# A nanobody against ribosome-binding factor A

Target, ribosome-binding factor A from Candidatus Enteromonas: MAERNGRIKSVIGKDIAEIVMKEIKNPHIGMVSINEVVVNSDYSEARVYVTFFGEGGEKAKLKELKKSEGFVRSRLASKVDLYKAPKVTFILDETFKKAASLEEALQKEQSDLDKLKGE

Starting nanobody: EVQLVESGGGLVQAGGSLRLSCAASGSNLRPRQQRWYRQAPGKQRELVASINNFEFAYYVDSVKGRFTISRDNAENTLYLQMNSLKPEDTAVYYCWDYTGYKGPSVYWGQGTQVTVSS

Co-folded model of the target and the binder:
């Protein structure tokens, strides 16, 4: 059961990523990476974690992308063999930025990387 | 825990090509996102390219059309094919793994030197 859910999540995730990359053309959003898709147990909702490339404005870019959630759901419905396509919700994924920023502050330069490798 | 080791750097003439490799080892070998960064002398480390779990790639403008990020899941290895190299590409290149969205999950390699002579 866990492997089947993972496979379905992977298919939904790939389809969503393809729709976003090929069919959402909005210069105010820029490039988007789909980092993870979390589908609930009855497949009614797909939470889609995204990262925007480029400087600032992540909240504004997310707001613009969220206007397309219904469009993405409709396009997904034509691609998946499910009774009802999941509701698509885009969520900003900033966790890696916090980890990367903290690591940079603790390490500071090339010389600090050797300490972490000793662990 | 993940360990990353870069290789494939070296000295090359402008216009030449190099292929960088980043071999991953450890307990979690399915990262959500992988990147190449570079750091030139006297400059801050900068993003070069990114690839996500669905194999969609992003490139900074200065390398678009010249560099290609890819990966081999069977070998747990990330690649950067660098063509039409310019002296401005001279830097230490680092690979970077993001293995999840919860807790500390970012790993860096040690870096590999790329030097492009004019």

The site spans a target helix carrying G13, K14, A17, E18 and M21, a strand from V32 to V38, loop residues M31, F53 and D93, and a helical stretch around F96. Numbering is sequential along each chain, with no antibody scheme. Residues belong to the nanobody unless marked as the target's.

All structures and binding effects here are computed, and none is measured. Each variant is compared with the template, the best design so far, which is initially the starting nanobody.

## Across the three CDRs

R35K + Y98Q makes predicted affinity much lower. In the template, R35 in CDR1 lies against target F53 and F96, while Y98 in CDR3 touches target F96 and hydrogen-bonds to target D93. Both edits remove flat groups suited to aromatic neighbours, but the variant has no reliable pose to show which matters.

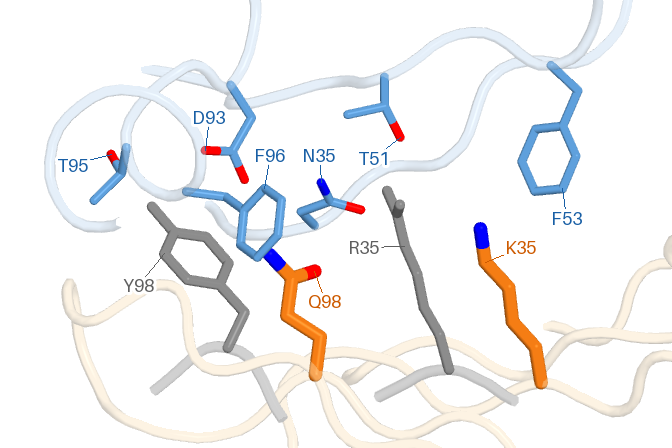
R35K + Y98Q near target F53, D93 and F96, with old side chains gray, new ones orange and target residues blue, as in all close-ups. These views use one predicted model apiece and draw its polar contacts as dashes; the text follows the consensus of the predictions, so the two can differ.

With V106E alone, computed binding drops sharply. V106 in CDR3 rests on target A99. The variant's placement is uncertain, but a carboxylate plausibly suits this nonpolar contact poorly, especially with target E103 nearby.

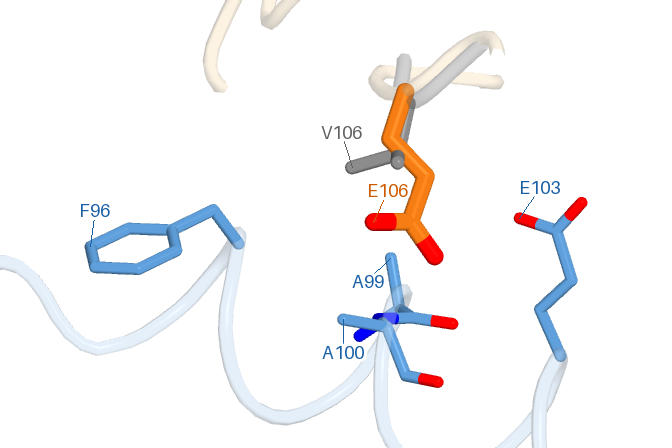
V106E, overlaid on the template's pose, near target F96, A99 and E103.

R32L + F54M sends computed binding far down. R32 in CDR1 forms a salt bridge with target E36, and F54 in CDR2 sits between helix and strand, against target G13, K14, A17, I34 and V37. The bridge and the ring go together, and no dependable pose separates their effects.

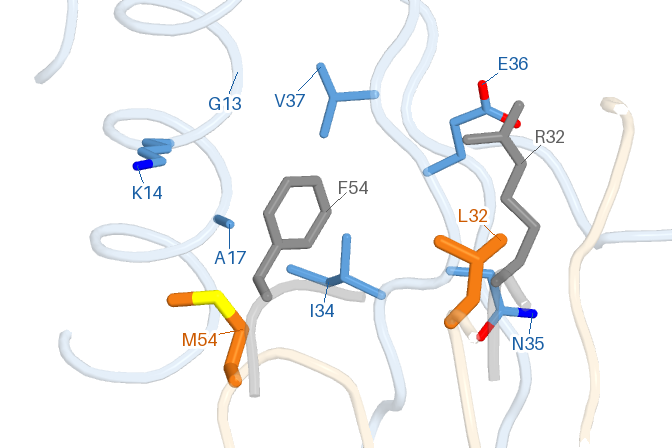
R32L + F54M with target G13, K14, A17, I34, E36 and V37.

For S50G, predicted affinity is lower. S50 in CDR2 touches target F53. Glycine removes that side chain and may loosen the backbone, though the binding mode is too uncertain to tell.

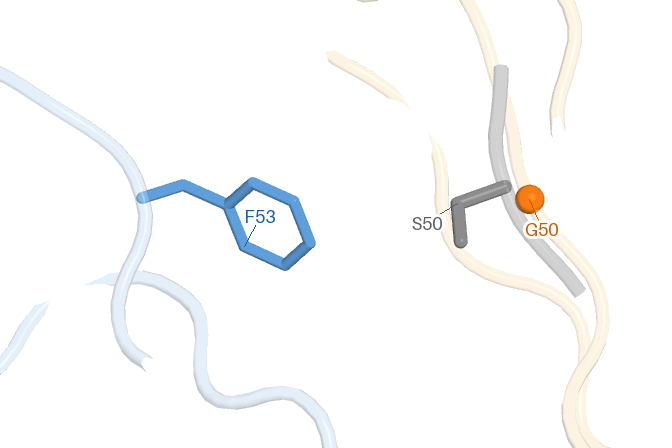
S50G beside target F53.

S50R + F54L + Y98K gives much lower predicted affinity. It puts a long cation beside target F53 and removes the rings facing target A17 and F96. Any of these could hurt, and the model settles on no clear arrangement.

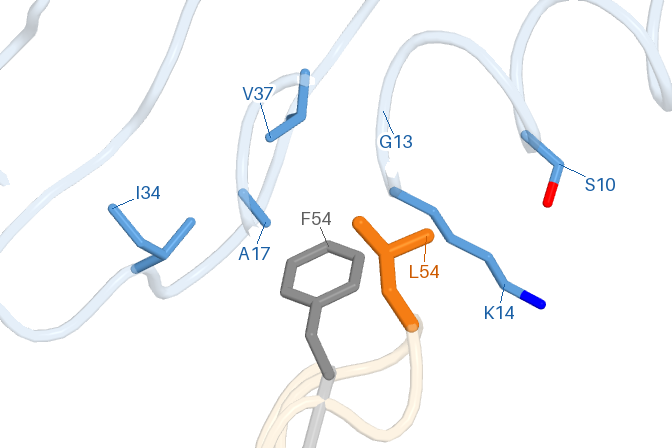
F54L among target G13, K14, A17, I34 and V37.

Computed binding falls steeply with R32Y + Y58T. Y58 in CDR2 covers target M31 and F53, probably beyond threonine's reach, and tyrosine at 32 cannot keep the salt bridge. The new contacts are unresolved.

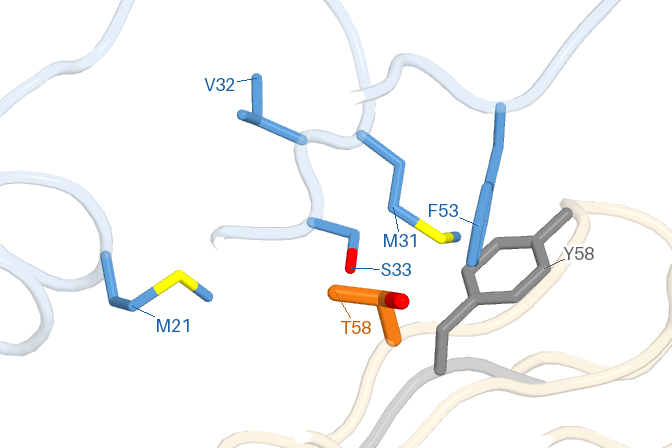
Y58T near target M31 and F53.

F54A + Y98F + K102S leaves predicted affinity far lower, again without a trustworthy pose. Alanine gives up most of the bulk at 54, and phenylalanine lacks a hydroxyl to offer target D93. K102 in CDR3 has no stable contact to lose, so the other two edits are likelier causes.

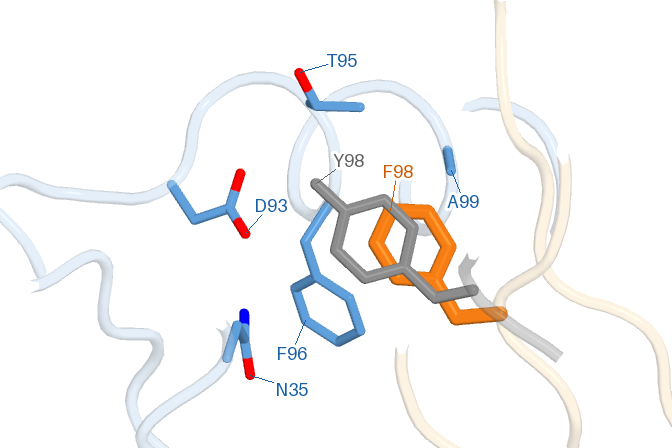
Y98F near target D93, T95 and F96.

With R35W + N52L, computed binding goes down a long way. N52 in CDR2 hydrogen-bonds to the backbone of target I34, which a leucine side chain cannot do, and tryptophan may crowd target F53 and F96. Neither idea can be checked against a firm pose.

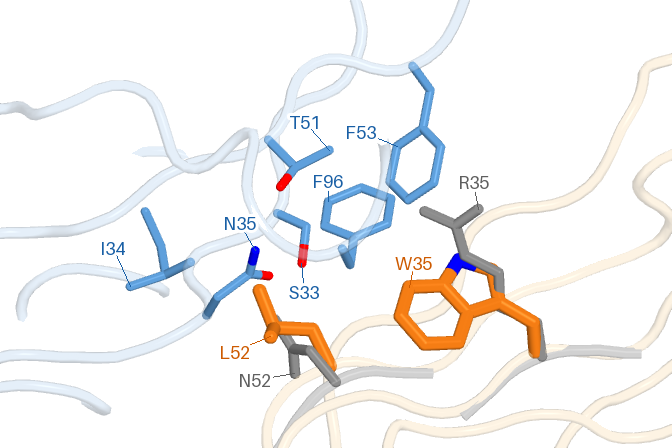
R35W + N52L, overlaid on the template's pose, near target I34, F53 and F96.

Predicted affinity is lower for N52H + Y58V. Histidine may not match asparagine's geometry at the target I34 backbone, and valine offers target M31 and F53 less surface. This variant also cannot be placed with confidence, so the starting nanobody remains the template.

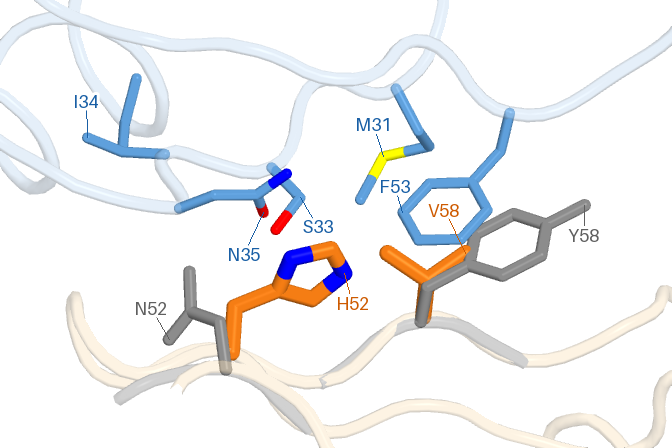
N52H + Y58V, overlaid on the template's pose, near target M31, I34 and F53.

## The central strand and its neighbours

F54Y + Y101R + S105G makes predicted affinity higher. Y54 keeps the phenylalanine's contacts and adds a hydrogen bond to the backbone of target V37. In CDR3, Y101 only grazes target E36 and V38, whereas R101 forms a salt bridge with target E36 and lies against target Y49. Position 105 has no lasting contact before or after. The new polar interactions plausibly explain the gain, though no edit is isolated. All three enter the template.

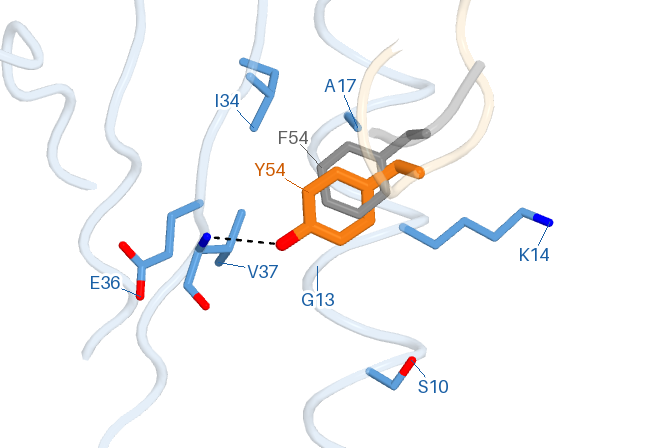
F54Y among target G13, K14, A17, I34 and V37.

Computed binding goes down with Y58Q + V106E. Q58 gives up target F53 but keeps target M31, reaches target M21 and hydrogen-bonds to the backbone of target V32. E106 meets target F96 in place of A99, and Y54 loses its backbone bond. Given its earlier result alone, V106E is the stronger suspect.

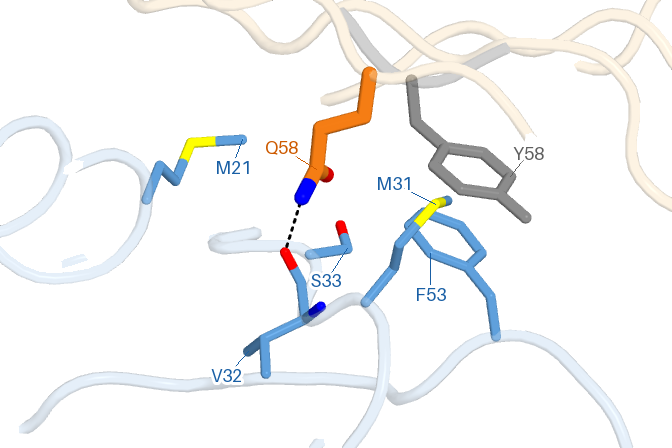
Y58Q with target M21, M31, V32 and F53.

R32T + S50F + Y54W lowers predicted affinity. T32 loses the salt bridge and scarcely reaches target N35, while F50 spreads from target F53 onto M21, M31 and S33. W54 fills the tyrosine's site without bonding to the target V37 backbone, and N52 loses its backbone bond too. These losses may outweigh the added packing.

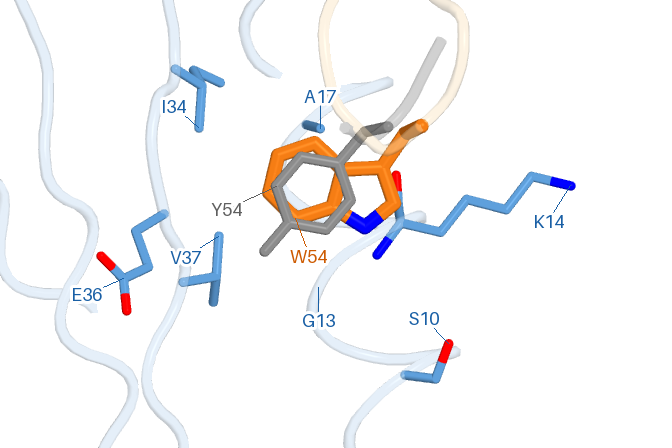
Y54W among target G13, K14, A17, I34, E36 and V37.

For Y58F + Y98D, predicted affinity is much lower. F58 keeps the tyrosine's partners and adds target M21, V32 and S33. D98, however, gives up packing on target N35, T95 and F96 and hydrogen bonds to target D93 and the F96 backbone. It also sets a negative charge beside target D93, so position 98 probably drives the decline.

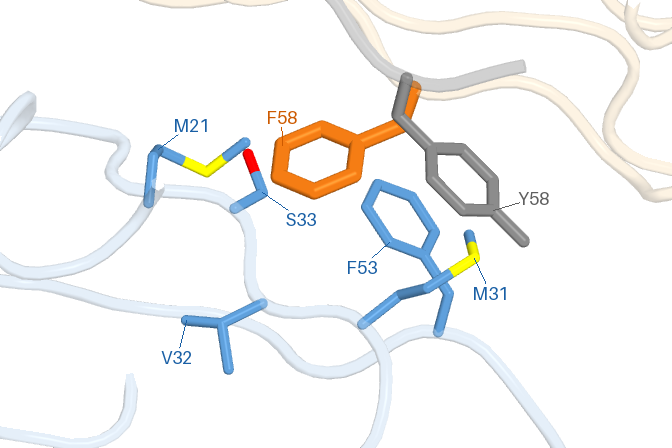
Y58F with target M21, M31, V32, S33 and F53.

R32V alone sends computed binding up. Valine loses the salt bridge but still packs on target N35 and E36, and R101 gains a backbone hydrogen bond with target E36. With R101 already pairing with that acid, a second arginine may be redundant or in the way. V32 joins the template.

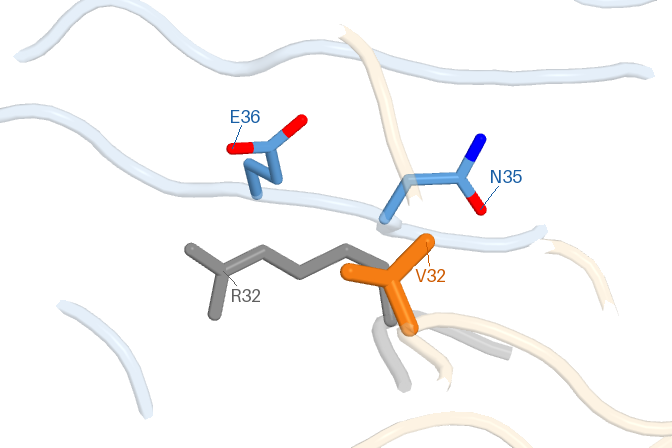
R32V beside target N35 and E36.

K102R leaves predicted affinity essentially unchanged. Lysine makes no persistent contact and arginine only brushes target E36, suggesting a peripheral position. The template keeps K102.

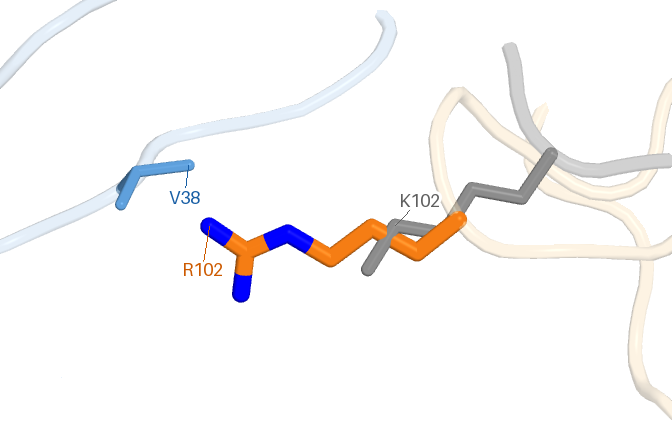
K102R near target V38.

## CDR2 and the flanking helices

With S50F + Y58Q, predicted affinity is higher. Where serine touches only target F53, F50 covers target M21, M31, V32, S33 and F53. Q58 leaves target F53, packs on target M21 and M31, and hydrogen-bonds to the backbones of target M21 and V32. The edits look complementary, with one ring taking over the hydrophobic patch as the other gives way to an amide. Each appears earlier in a variant with lower computed binding, but with different companions. Both are carried forward.

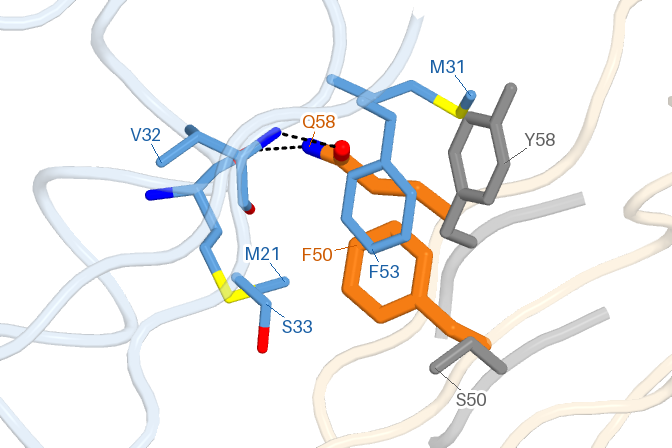
S50F + Y58Q with target M21, M31, V32, S33 and F53.

Computed binding goes far down with V32S + V106E. S32 no longer holds target N35 and E36, and E106 only skims target F96, on which V106 now packs. N52 also loses its backbone bond. Both edits replace a nonpolar contact with a polar group, and their shares cannot be separated.

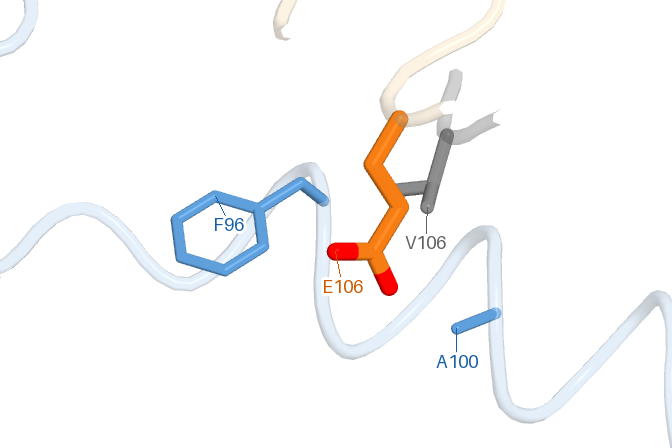
V106E near target F96 and A100.

N52Y + F56L gives much lower predicted affinity. Y52 packs on target A17 and I34 but lacks asparagine's backbone bond. L56 in CDR2 keeps target A17, E18 and M21 while losing target K14 and K22. V32 comes away from the strand, and a new salt bridge between E55 and target K14 evidently does not compensate.

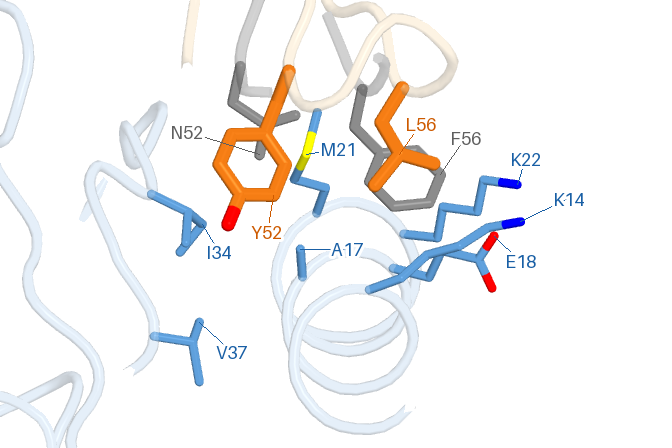
N52Y + F56L with target K14, A17, E18, M21, K22 and I34.

For F56V, computed binding stays about level. Valine keeps the same helix contacts as leucine. Q58 and R101 each lose a backbone hydrogen bond, while Y98 gains one to target F96. The ring at 56 thus seems dispensable, which points to N52Y as the likelier problem in the previous variant. The template keeps F56.

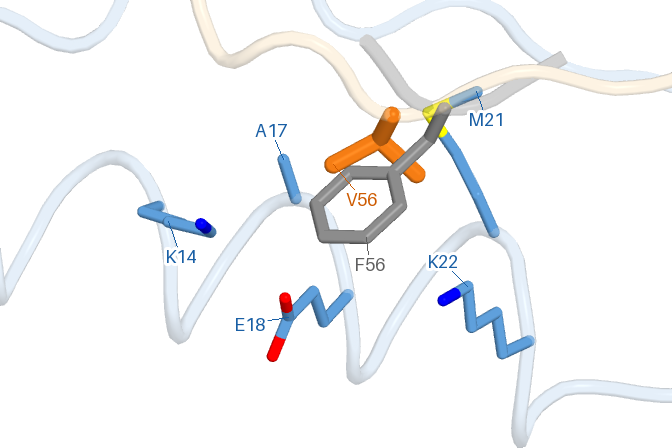
F56V along target K14, A17, E18, M21 and K22.

## The whole interface

The best design carries R32V + S50F + F54Y + Y58Q + Y101R + S105G. Its predicted affinity is much higher than the starting nanobody's, and its interface is modelled with confidence.

Final nanobody: EVQLVESGGGLVQAGGSLRLSCAASGSNLRPVQQRWYRQAPGKQRELVAFINNYEFAQYVDSVKGRFTISRDNAENTLYLQMNSLKPEDTAVYYCWDYTGRKGPGVYWGQGTQVTVSS

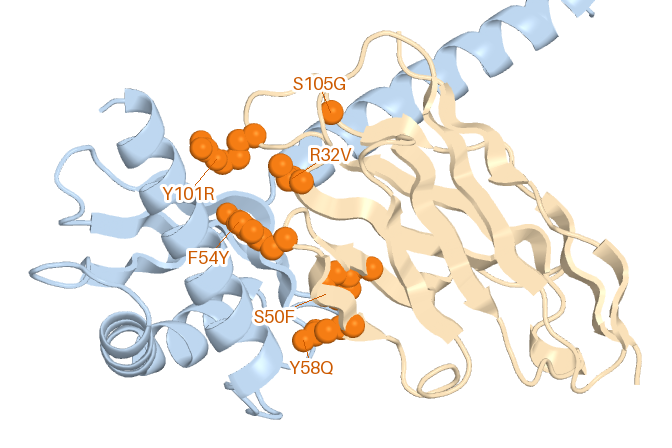
The final complex, with the target pale blue, the nanobody pale orange and side chains that differ from the start as orange spheres.

The predictions favor phenylalanine at 50 over target M21, M31 and F53, paired with glutamine at 58 to reach the target backbone. At 54 they favor tyrosine between helix and strand, although its hydrogen bond to target V37 does not persist in the final model. Along the strand, they favor N52 bonding to the target I34 backbone, R101 pairing with target E36, and a compact valine at 32.

Around target F53, D93 and F96, they favor keeping R35, Y98 and a nonpolar V106. Position 56 tolerates valine, and 102 accepts either lysine or arginine. The clearest things to avoid are glutamate at 106 and, probably, an acid at 98. Every variant that replaces R35, N52 or Y98, or removes the ring at 54, has lower computed binding, though each carries other edits too.